The target is a thioredoxin-like fold domain-containing protein from unclassified Candidatus Peregrinibacteria: MTTFEVISADCPLCRTTLKTLRSAIEKRGCGCKVVEHRCQGDECCEPAKSHDVKAVPTVIRDGKTVHVGKLTQQEAEALLPSR

The starting binder was a nanobody, numbered here sequentially along its chain: QVQLQESGGGLVQAGGSLRLSCAASERTLSDYGVGWFRQGPGKEREFAAAISSDGDDTYYADSVKGRFTISRDNDKNTVYLQMNSLKPDDTAVYYCAAGKSDKDAGSIFSYAYDYWGQGTQVTVSS

Here is the predicted structure of the unmutated complex.
Amino acid sequence: MTTFEVISADCPLCRTTLKTLRSAIEKRGCGCKVVEHRCQGDECCEPAKSHDVKAVPTVIRDGKTVHVGKLTQQEAEALLPSR
Amino acid sequence: QVQLQESGGGLVQAGGSLRLSCAASERTLSDYGVGWFRQGPGKEREFAAAISSDGDDTYYADSVKGRFTISRDNDKNTVYLQMNSLKPDDTAVYYCAAGKSDKDAGSIFSYAYDYWGQGTQVTVSS
């Protein structure tokens, strides 16, 4: 139903962001989907271009940028849809 | 505005090391994430490494991971790229670039950077 996309360079902060978001989703039980888009700079990262993403990690919810940079557990929980 | 100057390039044998520096003329570099990009002969410019404005987060292209280390010294308004275990394929003009980041984030995307240095040549002989 709700889909999260994470624009990532497979960096430590990016991996932590994915882990934190997935943990919040599991705790909520929302059935949300998480898709990681790994980028190697400008090439082969069309999702970053289409959302005008300028930094990693960036979290996109249902086609809209909702967070840029370090993601705390509290922030991840706030990004989830209402119960 | 921010004016960037790279230094530390040169000729080195394969397996050797170089340290590149990117210095800004103003103290505002501490508000910027900094990236290193490189363009080899006959190639498009590609991302090499980046560091967040506070220095806590670093990003590397797969081709340089484990060999290159980016760091910053905000007191000197300078960012460094330590390049170890150099290979002929690392031969390129290396550019530093600076862009303002909204949070503890960096960018691997060239279009996210507003200010660019003139570049420094690194040549790695076999």
């Amino acid at each position: 139903m709700t889909t999260f996309e994470v624009i990532s360079a497979d960096c430590p902060l990016c991996r932590t962001t994915l882990k934190t978001l997935r943990s919040a989703i599991e705790k909520r039980g929302c059935g949300c989907k998480v898709v990681e888009h790994r980028c190697q700079g400008d090439e082969c990262c069309e999702p970053a271009k289409s959302h005008d993403v300028k930094a990693v990690p960036t979290v996109i919810r249902d086609g809209k940028t909702v967070h840029v940079g370090k993601l705390t557990q509290q922030e991840a929980e706030a990004l989830l849809p209402s119960r | 505005q921010v004016q960037l100057q790279e230094s530390g390039g040169g000729l080195v044998q394969a397996g050797g090391s170089l340290r590149l520096s990117c210095a800004a003329s103003e103290r505002t570099l501490s508000d910027y994430g900094v990236g290193w990009f490189r363009q080899g002969p006959g190639k498009e410019r590609e991302f090499a490494a980046a560091i967040s404005s506070d220095g806590d987060d670093t990003y590397y292209a797969d081709s340089v991971k484990g060999r290159f280390t980016i760091s910053r010294d905000n007191d000197k308004n300078t960012v460094y790229l330590q390049m170890n275990s150099l290979k002929p394929d690392d031969t390129a003009v290396y550019y530093c670039a600076a862009g303002k980041s909204d949070k503890d984030a960096g960018s691997i995307f060239s279009y996210a950077y507003d200010y660019w240095g003139q570049g420094t040549q690194v040549t790695v002989s076999s």

The site consisted mostly of target loops, around Ala9 to Cys11, Gln40 to Asp42, Val53 to Pro57 and Lys70, with helical residues such as Leu13 and Ala48 alongside. The nanobody met it mainly through CDR3, helped by Asp57 and Tyr59 of CDR2 and framework Asp62.

All structures, and all verdicts on binding, came from computation rather than measurement. Each candidate carried one binder edit and was compared with the reference, the best design up to that point.

## Candidate 1: Gly106Leu

With Gly106Leu in place, the target was predicted to be engaged better than by the starting design. This CDR3 glycine had offered only a backbone hydrogen bond to target Val56. Leucine kept it and also packed against target Cys11 and Leu13. That hydrophobic contact probably outweighed losses elsewhere, between binder Tyr59 and target Val56 and between binder Asp62 and target Gln40. The candidate became the reference.

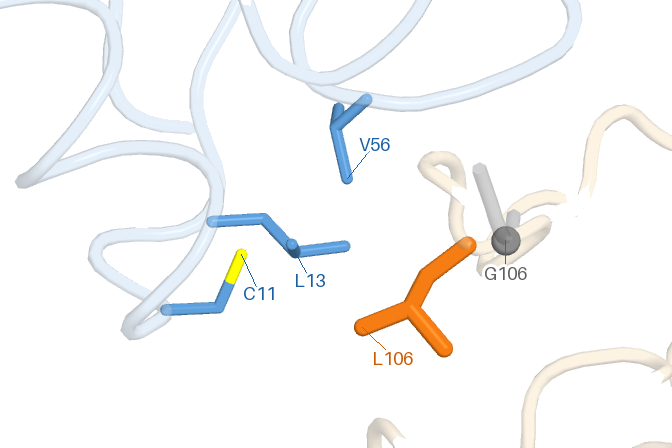
Gly106Leu beside target Cys11, Leu13 and Val56, with the old side chain gray, the new one orange and target residues blue. Only one of the repeated predictions is pictured each time, with dashes for its possible hydrogen bonds; only those that persist from model to model count as bonds in the text.

## Candidate 2: Leu106Tyr

The Leu106Tyr variant looked like a worse binder than the reference in the prediction. It could not be placed on the target with confidence, so its contacts were unknown. A long, rigid ring may have been awkward where leucine fitted against target Cys11 and Leu13. Leucine stayed.

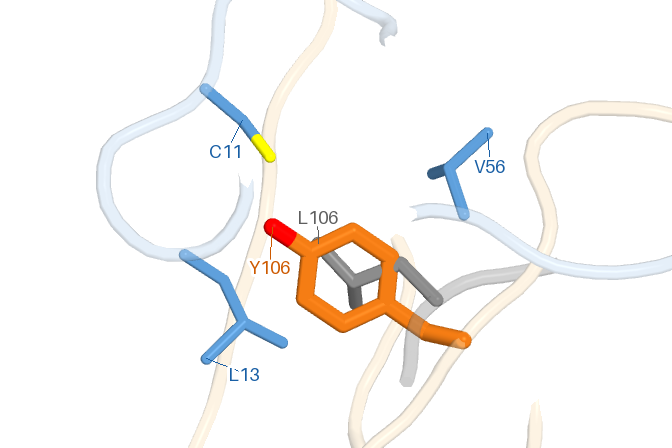
Leu106Tyr with target Cys11, Leu13 and Val56.

## Candidate 3: Asp104Tyr

With Asp104Tyr, the binder was expected to hold the target much as before. In CDR3, aspartate had rested against target Lys70 and formed a backbone hydrogen bond with it. Tyrosine kept only the bond, while binder Asp102 gained contact with target Val68, perhaps compensating. The edit was not carried forward.

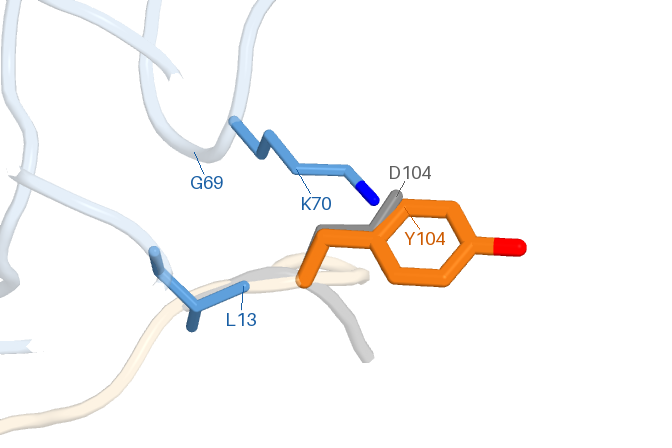
Asp104Tyr with target Leu13, Gly69 and Lys70.

## Candidate 4: Phe109Asp

For Phe109Asp, predicted binding deteriorated sharply relative to the reference. The CDR3 phenylalanine had lain among target Cys39, Gly41, Ala48, Val53, Lys54 and Val56. Aspartate yielded no reliable model of the complex, plausibly because a small, charged group could neither fill this largely nonpolar pocket nor tolerate burial there. Phenylalanine was retained.

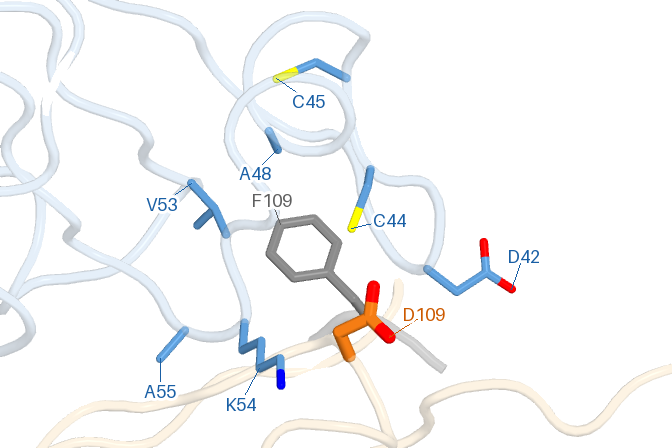
Phe109Asp with target Asp42, Cys44, Cys45, Ala48, Val53, Lys54 and Ala55.

## Candidate 5: Asp102Arg

With Asp102Arg in place, modelled engagement of the target was better than the reference's. The short CDR3 aspartate had only grazed target Val68, whereas arginine hydrogen-bonded to its backbone. Binder Asp62 also regained its hydrogen bond to target Gln40. Arginine's reach probably helped, and this candidate became the reference.

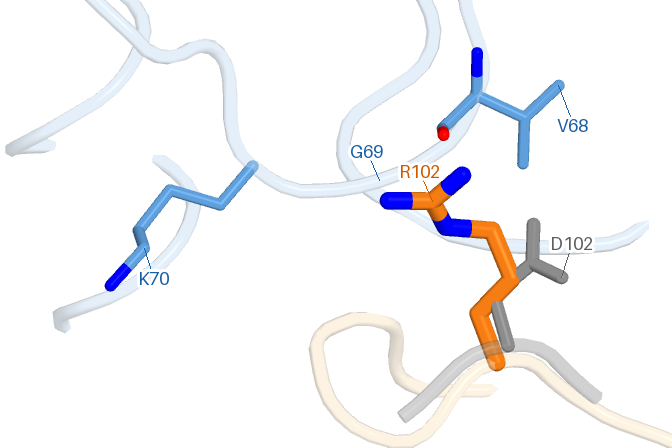
Asp102Arg with target Val68, Gly69 and Lys70.

## Candidate 6: Asp104Tyr with Arg102 present

The Asp104Tyr variant of the new reference looked like a worse binder in the prediction. Tyrosine again kept the backbone bond to target Lys70 and lost the packing, but this time nothing was gained elsewhere. That may explain why a previously neutral edit now carried a cost. Aspartate stayed.

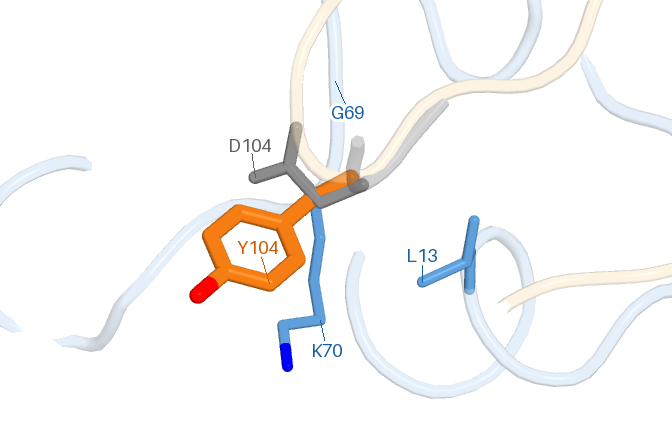
Asp104Tyr with target Leu13, Gly69 and Lys70.

## Candidate 7: Tyr59Asn

With Tyr59Asn, the binder was predicted to bind less avidly. The CDR2 tyrosine had covered target Ala9 and Cys11, while asparagine reached only Cys11. The smaller, polar side chain probably left too much of this loop uncovered, and the edit was dropped.

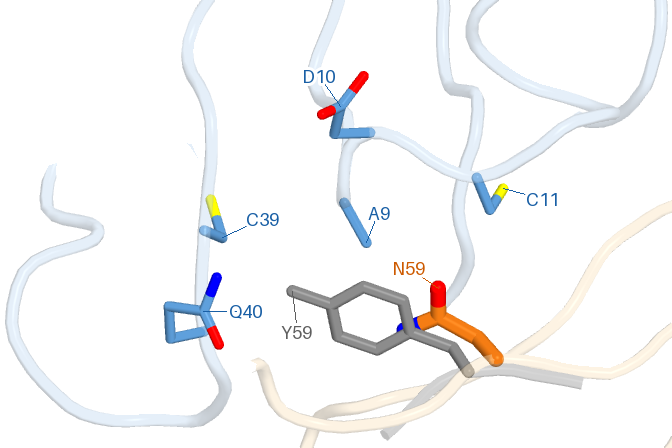
Tyr59Asn with target Ala9, Asp10, Cys11, Cys39 and Gln40.

## Candidate 8: Tyr111Asn

For Tyr111Asn, computed binding persisted about unchanged. The CDR3 tyrosine had packed against target Lys49, Val53 and Lys54 and hydrogen-bonded to the Val53 backbone. Asparagine exchanged all this for a hydrogen bond to target Asp52, and binder Ser107 lost its bond to the target Lys54 backbone. The new bond may have compensated, though the contacts did not fully explain such tolerance. The reference kept tyrosine.

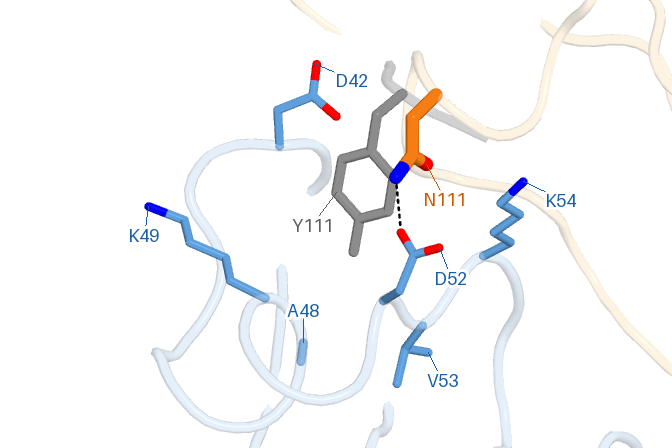
Tyr111Asn with target Asp42, Ala48, Lys49, Asp52, Val53 and Lys54.

## Candidate 9: Leu106Val

With Leu106Val in place, the target was predicted to be engaged less well than by the reference. Valine preserved the backbone bond to target Val56 but, apparently too short, lost the packing on Cys11 and Leu13. Binder Ile108 gained contact with target Gln40, while binder Asp62 lost its bond to that residue. Binder Glu44 also came near the like-charged target Glu43. The edit was set aside.

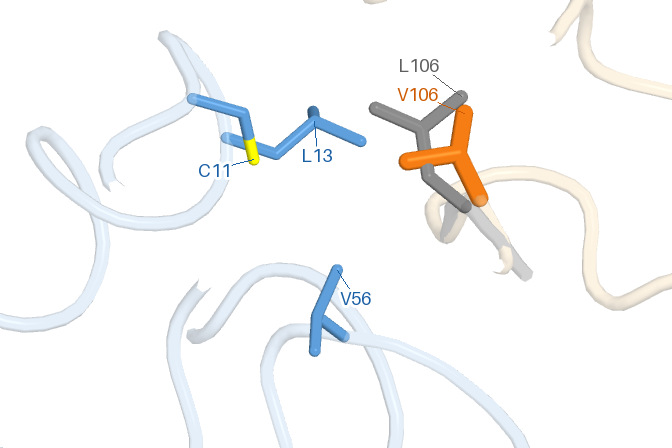
Leu106Val with target Cys11, Leu13 and Val56.

## Candidate 10: Arg102Phe

The Arg102Phe variant looked like neither a better nor a worse binder than the reference in the model. The hydrogen bond to the target Val68 backbone gave way to ring packing against Lys54, Ala55 and Val68. This suggested that contact here mattered more than positive charge. Arginine remained in the reference.

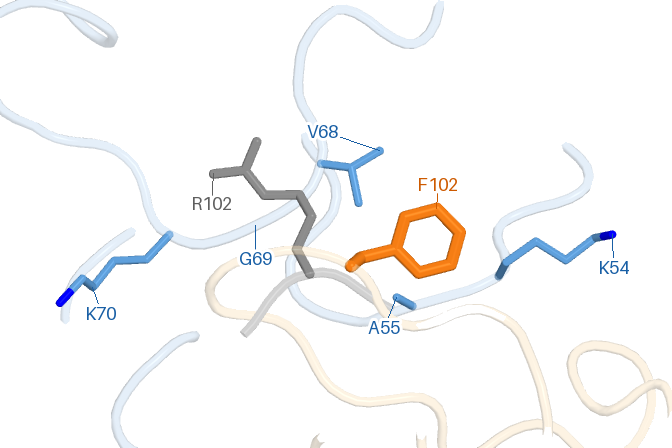
Arg102Phe with target Lys54, Ala55, Val68, Gly69 and Lys70.

## Candidate 11: Arg102Leu

With Arg102Leu, the binder was expected to bind far less avidly. Leucine lost the bond to target Val68 and made no lasting contact of its own. Like aspartate, it probably lacked the reach of arginine or phenylalanine, although that alone hardly explained so large a drop. It was not adopted.

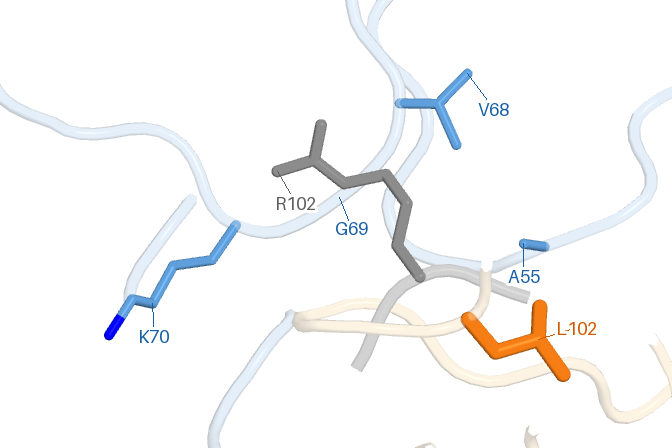
Arg102Leu with target Ala55, Val68, Gly69 and Lys70.

## Candidate 12: Ile108Asp

For Ile108Asp, predicted binding fell steeply relative to the reference. The CDR3 isoleucine had nestled against target Ala9, Cys39, Gly41 and Val56, and without it the docking became uncertain. A carboxylate would presumably shed water here with little in return. Isoleucine stayed.

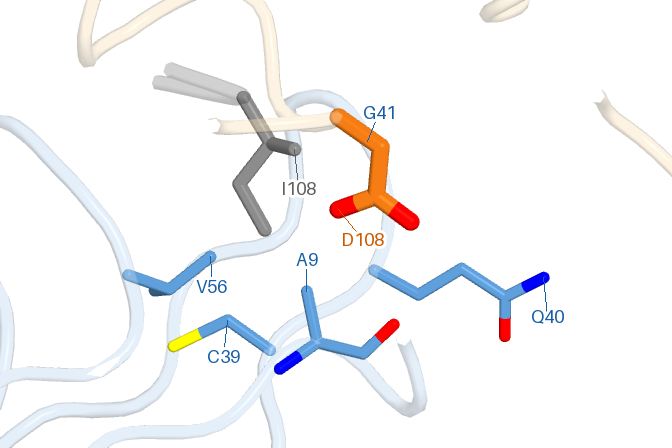
Ile108Asp with target Ala9, Cys39, Gln40, Gly41 and Val56.

## Candidate 13: Leu106Ala

With Leu106Ala in place, modelled engagement was far worse than the reference's, and no dependable binding arrangement emerged. A methyl group probably could not replace leucine against target Cys11 and Leu13. Size was unlikely to be the whole story, since the starting design had docked with glycine here. Leucine was kept.

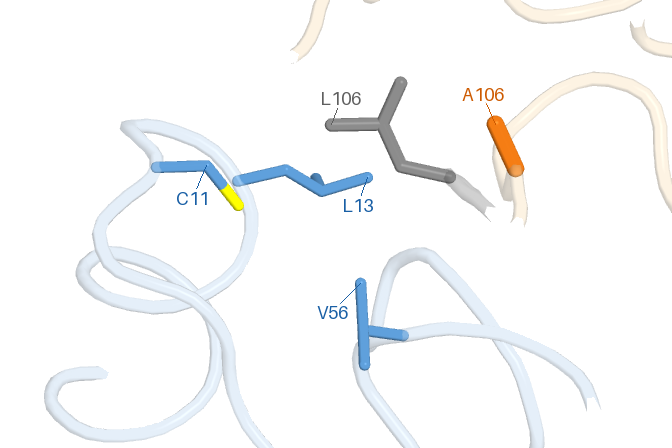
Leu106Ala with target Cys11, Leu13 and Val56.

## Candidate 14: Phe109Val

The Phe109Val variant looked like a far worse binder than the reference in the prediction. Phenylalanine had spanned the pocket formed by target Cys39, Gly41, Cys45, Ala48, Val53, Lys54 and Val56. Valine touched only Cys44 and Lys54, and neighbouring binder Ile108 lost target Gly41. Hydrophobicity without the ring's bulk seemed insufficient, and the edit was dropped.

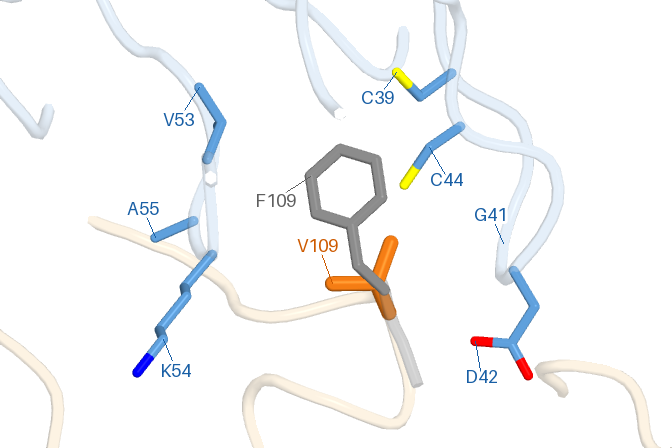
Phe109Val with target Cys39, Gly41, Asp42, Cys44, Val53, Lys54 and Ala55.

## Candidate 15: Phe109Lys

With Phe109Lys, the binder was predicted to hold the target much less avidly. Lysine hydrogen-bonded to the backbone of target Cys39, Gln40 and Gly41 and packed on Cys39 and Gly41, but left the rest of the pocket untouched. Binder Ile108 again lost target Gly41. Polar bonds along one side apparently could not replace a filled pocket, so phenylalanine remained.

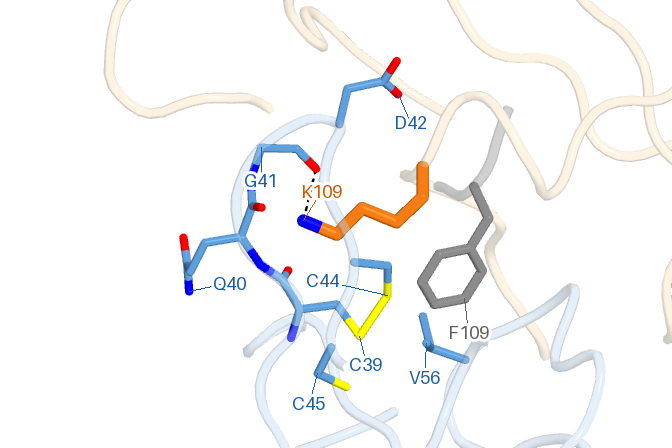
Phe109Lys with target Cys39, Gln40, Gly41, Asp42, Cys44, Cys45 and Val56.

## Candidate 16: Ser107Leu

For Ser107Leu, computed binding improved greatly over the reference. The CDR3 serine had hydrogen-bonded to the backbone of target Lys54. Leucine instead packed on target Ala55, and binder Tyr59 gained contact with target Asp10. Covering nonpolar surface was probably worth more than the serine bond, though these modest changes only partly explained the size of the gain. The candidate became the reference.

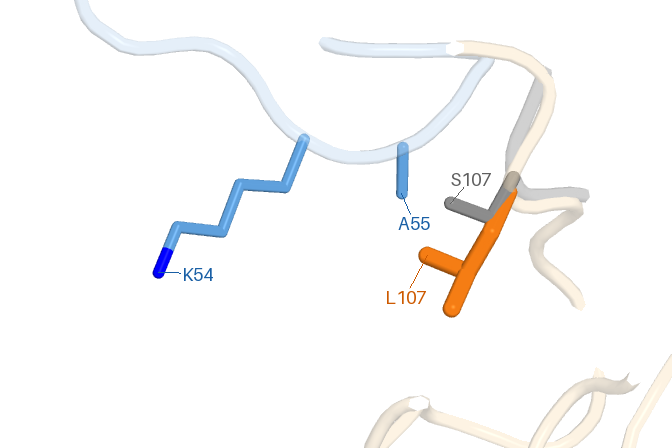
Ser107Leu with target Lys54 and Ala55.

## Candidate 17: Ile108Gln

With Ile108Gln in place, the target was predicted to be engaged far worse than by the reference. Glutamine kept contact with target Val56 but traded packing on Cys39 and Gly41 for a hydrogen bond to the Cys39 backbone. Binder Tyr59 lost target Asp10, and binder Tyr111 lost target Lys49. As with aspartate, a polar group seemed ill suited here, and isoleucine was retained.

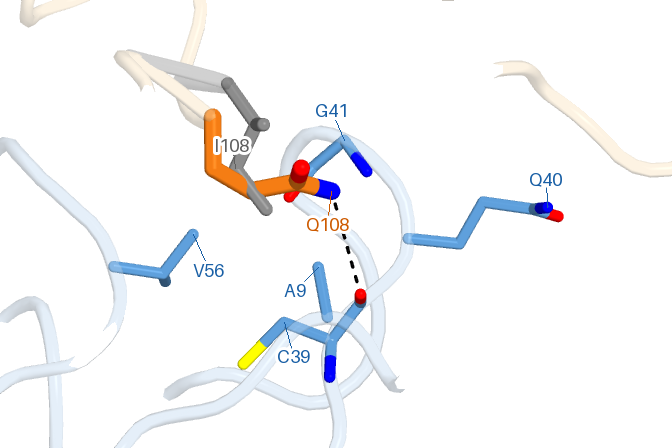
Ile108Gln with target Ala9, Cys39, Gln40, Gly41 and Val56.

## The resulting design

The best design was candidate 16, carrying Asp102Arg, Gly106Leu and Ser107Leu: QVQLQESGGGLVQAGGSLRLSCAASERTLSDYGVGWFRQGPGKEREFAAAISSDGDDTYYADSVKGRFTISRDNDKNTVYLQMNSLKPDDTAVYYCAAGKSRKDALLIFSYAYDYWGQGTQVTVSS

It was predicted to bind far better than the starting nanobody, with a confidently modelled interface. In that final model, binder Arg102 met target Val68 through packing rather than the earlier hydrogen bond.

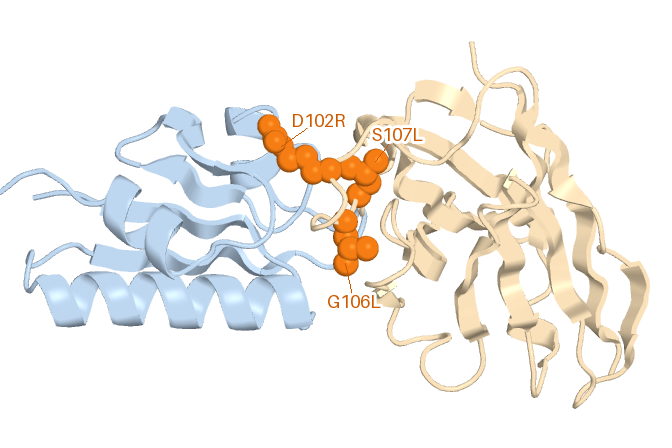
The final complex, with the target pale blue, the binder pale orange and side chains that differ from the start as orange spheres.

## What the target wanted

The predictions favored a hydrophobic run across binder positions 106 to 109. Leu106 covered target Cys11 and Leu13 while its backbone bonded to Val56, and Leu107 covered Ala55. Ile108 sat against target Cys39, Gly41 and Val56, and Phe109 filled the adjoining pocket out to Cys45, Ala48 and Lys54.

Around this core, they favored a far-reaching side chain at binder position 102, arginine or phenylalanine, to meet target Val68. They also favored keeping Tyr59 over the target's Ala9 loop and Asp104 against target Lys70. Position 111 accepted tyrosine or asparagine. Binder Ser110 hydrogen-bonded to target Asp42 in both the starting and final designs but was never varied.

The edits to avoid, by these predictions, were polar or charged residues at 108 and 109, even ones that formed hydrogen bonds, and shrinking 109 to valine. Position 106 fared worse with glycine, alanine, valine or tyrosine than with leucine, and position 102 was poorly served by aspartate or leucine.